How do you grip a surface where acidic side chains, small hydroxyls and loop backbone are interleaved with prolines, leucines and a methionine? That was the problem at this site on a thioesterase domain-containing protein: a binder had to cover the greasy parts while offering partners to the polar groups it took out of water. All structures and binding outcomes here were computed, not measured.

Target sequence: MIFPPDLSLDSLNQMGKNTMTDFLDIRFTQIGEDFLEATMPVTDKTKQPLGLLHGGANVVLAETLGSVAATLTVDTSRQHCVGLEINANHLKSVRDGLVRGVTKPIHLGKKTQVWEIKIYNGHDELTCISRITMAIIDKK

Starting binder, a 113-residue nanobody: DVQLQASGGGSVQAGGSLRLSCVASQNLAPNYVVGWYRQVPGSQRERVALIFMGYPDYAGSVEGRFTISRDNAKNSIYLQMNNLKPEDSAVYYCRAARRDAYWGQGTQVTVSS

Co-folded model of the target and the binder:
């Protein structure tokens, strides 16, 4: 297991209070052995002008999943994680309900990590595929 | 390898208070999940209170009565137990986990009617 085995969803979600995560109502819903899952609702806060889920909101969900997952895997007394690059392909529009994002590691290196994020609609259809590169930076 | 030393158990009457302490042999990173479990004979250990990066999580049976805290400067984890009830009687174990998990030796809490 690459995450702390006793980590609760309640503690993880409290960490996002008063941040963009909370503002967009992103909620972590599962902590697996090697994955994190979170949802984000399609609302006024996350829609683009034509009433569809904004592609940028998908990227916020993806960034949040990858950044939190990376932070859980390092010794935060000695290192911190920062996003270096993120990419996303938006495959299917979403008009309402929730999207569900799942992040899994592709590469857990000493200086970089790469995480994959897949985002699904309420019918479990893939709506976005993303990858984020996290830089692992030693604290001085 | 981290060693955890729990202390502060004892006997108290219902309605009373105790404070448990757990000292780690070295600094634990902030992203450890740390806290307390308890066990009565013949049962599994059950979660009491855990804290992650300053964000606590309590079992429903103790919420509002127990307070977990962590002092990183002293490598210590505390459990303030107020309004104790006979059903809180157990051996209390501290635990710290990130990738690996560590257990302290238990400390007995006994609450009499």
């Amino acid at each position: 297991m690459i995450f702390p085995p006793d980590l609760s969803l309640d503690s993880l979600n409290q960490m996002g209070k008063n941040t963009m995560t909370d503002f967009l109502d992103i909620r972590f819903t599962q902590i697996g052995e090697d994955f994190l899952e979170a949802t984000m609702p399609v609302t006024d806060k996350t829609k683009q002008p034509l009433g569809l889920l904004h592609g940028g909101a998908n990227v916020v969900l993806a960034e949040t999943l990858g950044s939190v997952a990376a932070t859980l895997t390092v010794d935060t007394s000695r290192q911190h994680c920062v996003g270096l690059e993120i990419n996303a392909n938006h495959l299917k529009s979403v008009r309402d309900g929730l999207v569900r994002g799942v992040t899994k590691p592709i590469h857990l290196g000493k200086k970089t990590q790469v995480w994959e994020i897949k985002i699904y609609n309420g019918h479990d259809e893939l709506t976005c595929i993303s990858r984020i590169t996290m830089a692992i930076i030693d604290k001085k | 390898d981290v060693q955890l030393q729990a202390s502060g158990g004892g006997s108290v009457q219902a309605g009373g208070s105790l404070r448990l302490s757990c000292v780690a042999s070295q600094n634990l990173a902030p992203n450890y999940v740390v806290g307390w479990y308890r066990q009565v004979p013949g049962s599994q250990r059950e979660r009491v209170a855990l804290i992650f990066m300053g964000y606590p999580d309590y079992a429903g049976s103790v919420e509002g009565r127990f307070t977990i805290s962590r002092d990183n400067a002293k490598n210590s984890i505390y459990l303030q137990m107020n309004n104790l009830k006979p059903e809180d009687s157990a051996v209390y174990y501290c635990r710290a986990a990130r990738r690996d998990a560590y257990w302290g030796q238990g400390t007995q809490v006994t609450v009499s009617s």

Numbering runs sequentially along each chain, not by an antibody scheme. Each design was built on the incumbent, the best so far, and compared with it.

## Design 1: N31M

For N31M, predicted binding was far lower. In CDR1, N31 had hydrogen-bonded to target T76 and the backbone of target T71 and V74. With methionine, the binder could not be placed reliably. The likely cause was losing the side-chain amide, which can both donate and accept hydrogen bonds along a loop.

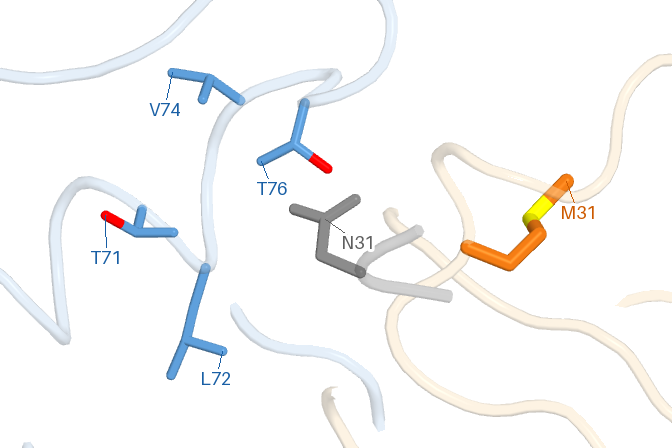
N31M laid onto the earlier pose, with the old side chain gray, the new one orange and target T71, L72, V74 and T76 blue. In every panel, a dashed line is a polar contact in that particular model; some don't hold up in repeat predictions, and the text doesn't count them.

## Design 2: Y55D

Against the incumbent, Y55D was predicted to be far worse. CDR2 residue Y55 had rested on target helix residues S11, Q14 and M15, with its backbone hydrogen-bonded to S11. No convincing complex emerged with aspartate, which was probably too short and too charged to replace a ring there.

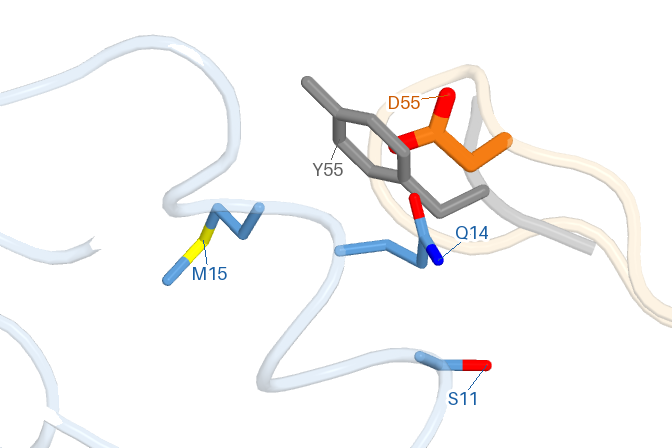
Y55D beside target S11, Q14 and M15.

## Design 3: P30D

P30D rendered the binder more potent in the prediction and was carried forward. The CDR1 proline had packed against target T76 and S77, whereas aspartate made a backbone hydrogen bond to T76. Removing proline's ring may have let the loop settle into a better bonding geometry.

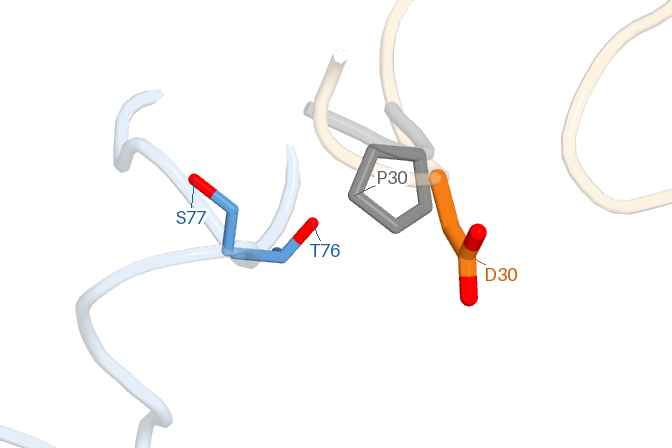
P30D beside target T76 and S77.

## Design 4: A29S

The A29S variant was expected to bind less tightly than the incumbent. Alanine and serine at this CDR1 position both lay against target D75, T76 and S77, so the contacts did not explain the drop. Possibly the hydroxyl lost water without gaining a partner.

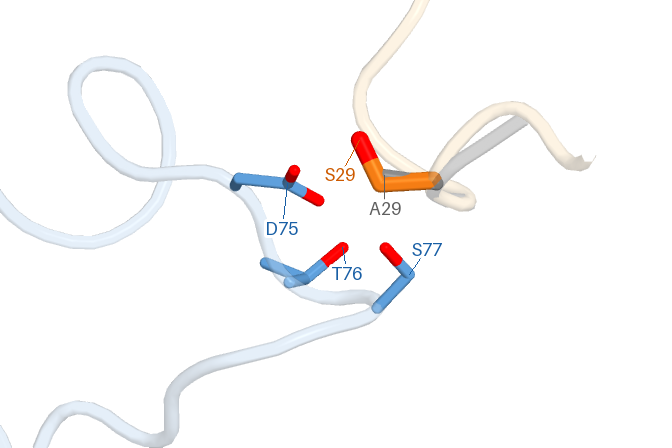
A29S beside target D75, T76 and S77.

## Design 5: N31M

N31M versus the incumbent, now carrying D30, gave a large predicted advantage to the incumbent. N31 had still bonded to target T71, V74 and T76, and methionine again left the binding mode uncertain. P30D had apparently not made the amide dispensable.

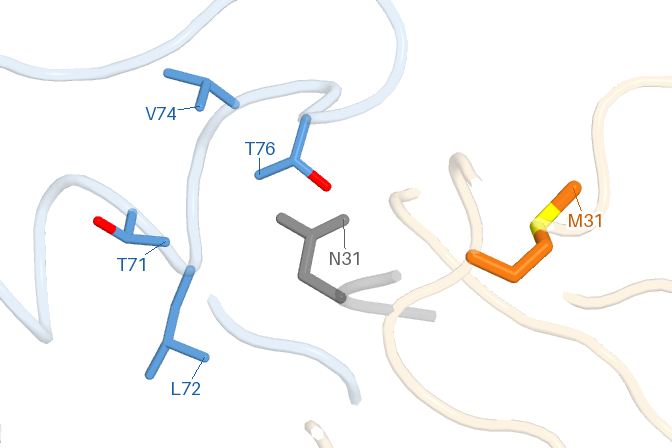
N31M laid onto the earlier pose, near target T71, L72, V74 and T76.

## Design 6: N31I+R95Y+R99S

N31I+R95Y+R99S was computed to bind far more weakly than the incumbent. It removed the N31 amide, the salt bridge from CDR3 residue R95 to target D6, and R99's glancing contact with target I2 and T73. No dependable pose remained. The first two losses looked costly, but this design could not apportion blame.

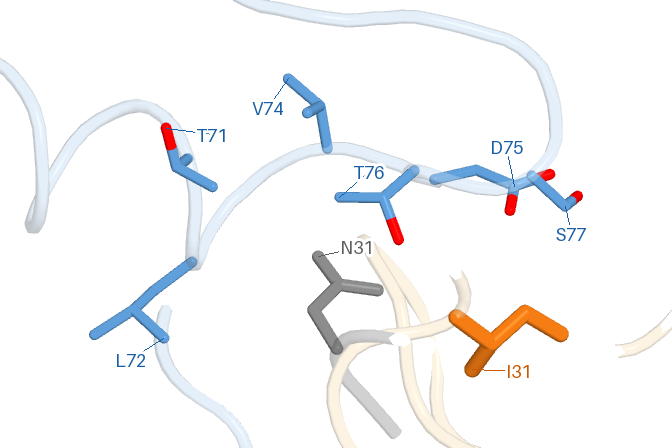
N31I beside target T71, L72 and V74 through S77.

## Design 7: V33A

For V33A, modelled binding was much lower. V33 in CDR1 had nestled against target P4, D6 and L7, and the alanine variant found no clear placement. Valine's branched side chain probably filled space beside the proline and leucine that a lone methyl could not.

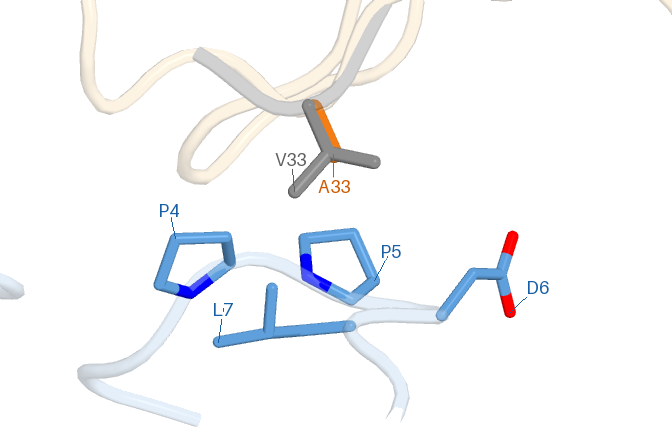
V33A beside target P4, P5, D6 and L7.

## Design 8: A29T

Set against the incumbent, A29T came out far worse in the prediction. A29 had fitted against target D75, T76 and S77, but threonine gave no trustworthy complex. Together with the serine result, this suggested little tolerance there for extra bulk or polarity in this incumbent.

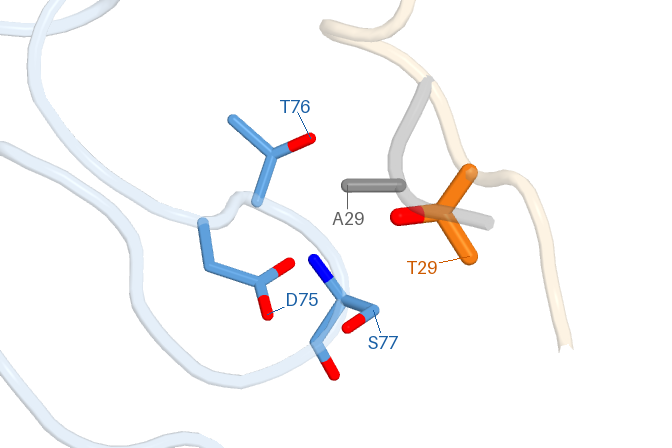
A29T beside target D75, T76 and S77.

## Design 9: Y55F

Y55F left predicted potency about the same, and tyrosine stayed. Phenylalanine kept both the packing on target S11, Q14 and M15 and the backbone hydrogen bond to S11. Read alongside Y55D, this implied that the ring mattered and the hydroxyl added little.

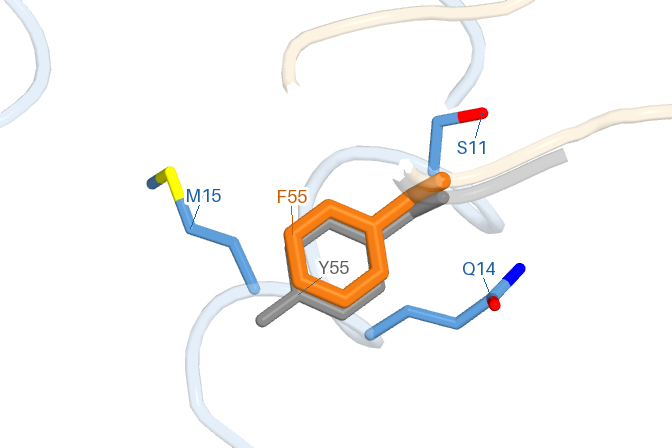
Y55F beside target S11, Q14 and M15.

## Design 10: A29N

The A29N variant was predicted to bind far less tightly than the incumbent. Asparagine gained a hydrogen bond to target S77 but gave up alanine's packing on target D75 and T76. Binder D30 and N31 lost their backbone hydrogen bonds to T76, and binder F52 lost contact with target S11, although binder D57 picked up target S8. The new bond seemingly came at the price of dislodging its neighbours.

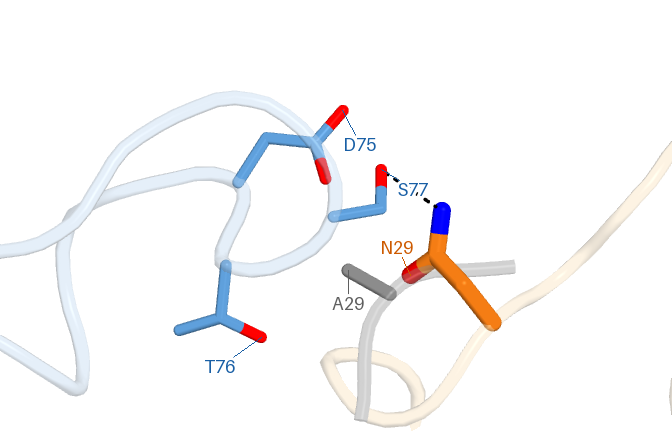
A29N beside target D75, T76 and S77.

## Design 11: D30H

Between D30H and the incumbent, the computed advantage went to the incumbent. Both residues made the same backbone hydrogen bond to target T76, leaving the difference unexplained by the contacts.

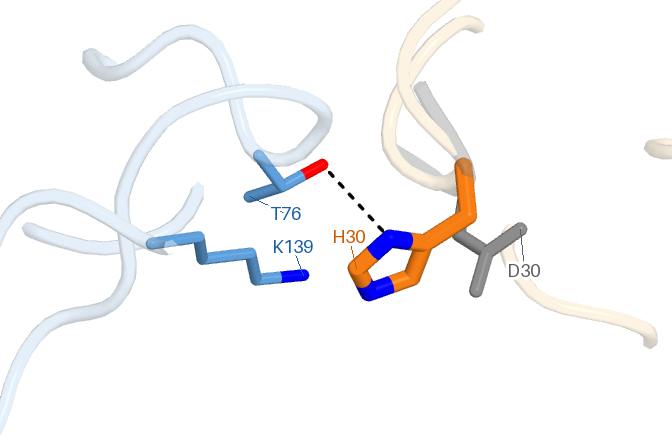
D30H with target T76 and K139.

## Design 12: M53S+R98W+D100G

M53S+R98W+D100G was predicted to bind tighter, and all three changes were carried forward. In CDR3, R98 had touched target V74 and D75 and bonded to the V74 backbone. W98 kept that packing, reached target P4 and bonded to the backbone of target L72 instead. CDR2 position 53 lost its contact with target M15, while CDR3 position 100 had no steady contact before or after.

Elsewhere, binder N31 gained a bond to the target T76 backbone, binder D57 met target S8, and binder A29 eased away from target D75 through S77. An indole, a broad nonpolar face with an NH donor, plausibly suited this mixed surface, but no change was tested alone.

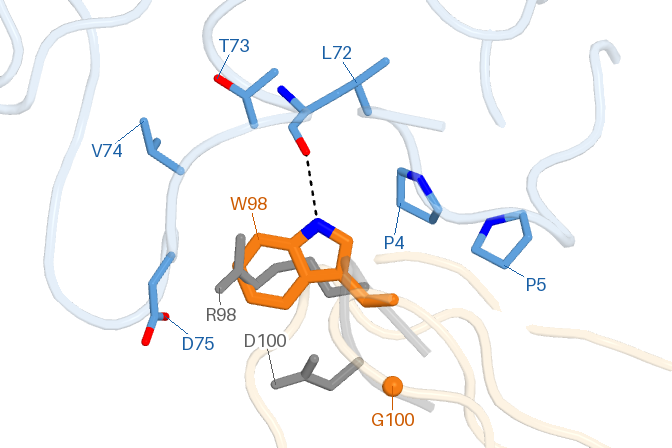
R98W and D100G with target P4, P5 and L72 through D75.

## Design 13: D30F+F52V+Y55Q

For D30F+F52V+Y55Q, expected binding was far lower. D30 had only grazed target T76, but F52 in CDR2 had covered target L7, M15 and L72, and Y55 had lain along target S11, Q14 and M15. The variant had no well-defined pose. Stripping both CDR2 rings was a plausible cause, though the changes were not separated.

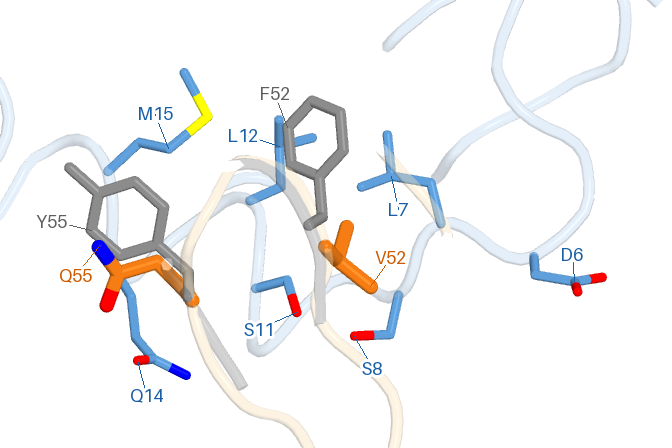
F52V and Y55Q laid onto the earlier pose, near target residues including L7, S11, Q14 and M15.

## Design 14: N31M

Relative to the updated incumbent, N31M was again computed to be far worse. N31 had been bonding to target T76 and the backbone of target V74 and T76, and methionine once more gave no reliable placement. The same result in three backgrounds argued for a polar anchor here.

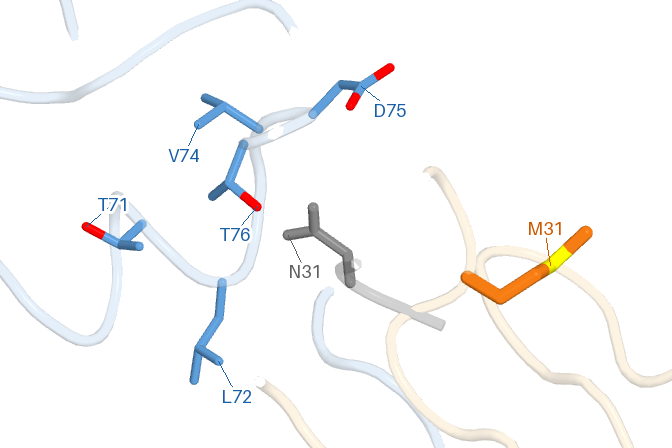
N31M laid onto the earlier pose, near target T71, L72, V74, D75 and T76.

## Design 15: D30P

D30P made the binder neither more nor less potent in the prediction, so D30 stayed. Aspartate had merely brushed target T76, and the restored proline leaned on target S77. Aspartate's earlier edge may have faded because its backbone hydrogen bond was already gone.

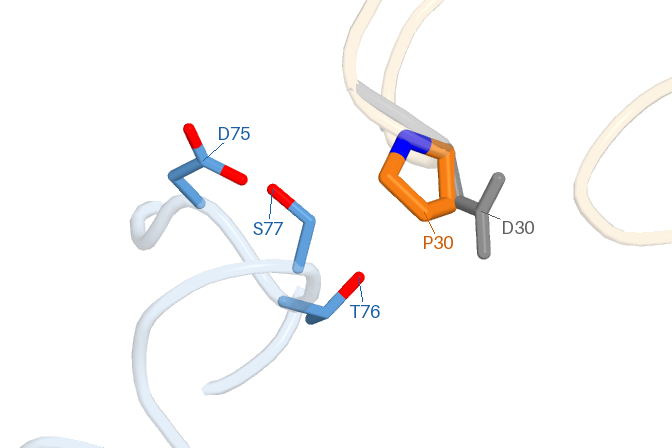
D30P beside target D75, T76 and S77.

## Design 16: R99S

The R99S variant was modelled as binding far less tightly than the incumbent. Once peripheral, R99 in CDR3 had by now formed a hydrogen bond to the backbone of target T73. Serine gave no credible complex, presumably because it could not reach that far or supply the positive charge.

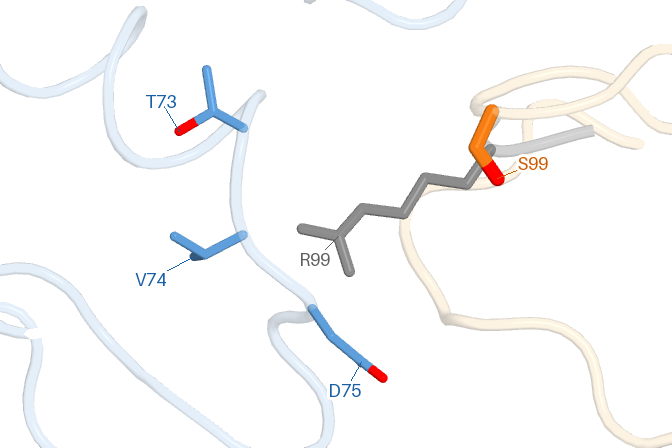
R99S beside target T73, V74 and D75.

## Design 17: A29S

A29S versus the current incumbent gave the predicted advantage to the variant, which was kept. Both residues only skimmed target D75 and S77, and binder W98 lost its packing on target V74, so the contacts did not account for the gain. Position 29 sat more loosely than in design 4, which perhaps let the hydroxyl stay solvated.

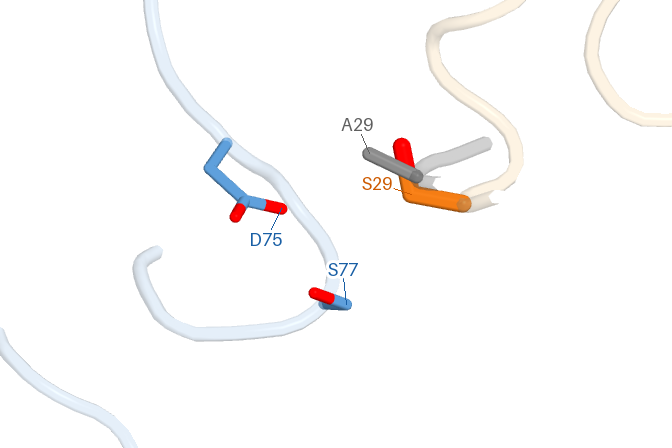
A29S beside target D75 and S77.

## What this target wanted

The best design overall carried A29S+P30D+M53S+R98W+D100G. It was predicted to bind far better than the start, with a confidently modelled interface.

Final sequence: DVQLQASGGGSVQAGGSLRLSCVASQNLSDNYVVGWYRQVPGSQRERVALIFSGYPDYAGSVEGRFTISRDNAKNSIYLQMNNLKPEDSAVYYCRAAWRGAYWGQGTQVTVSS

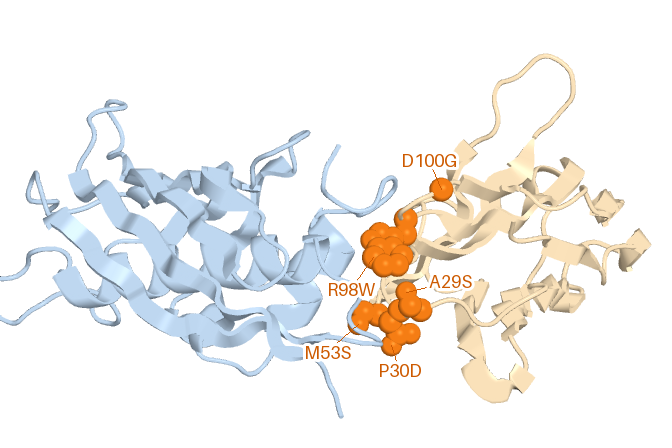
The final complex, with the target pale blue, the binder pale orange and side chains that differ from the start as orange spheres.

The predictions favored polar side chains that reached the target's backbone: an amide at binder position 31 for target V74 and T76, and arginine at 99 for target T73. They also favored nonpolar cover, with valine at 33 against target D6 and L7, and an aromatic ring at 55, tyrosine or phenylalanine, along the helix.

The best model also placed binder F52 on target L7, M15 and L72, binder W98 on target P4 and D75, and binder R95 and framework Y37 in polar bonds with target D6. None of these was tested by itself.

The predictions disfavored trading the N31 amide for a hydrophobe, shrinking V33 or R99, removing the ring at 55, and putting threonine or asparagine at 29 while it lay close to the target loop. Preferences at binder positions 29 and 30 shifted with the rest of the interface, so such edge positions were worth retesting after changes elsewhere.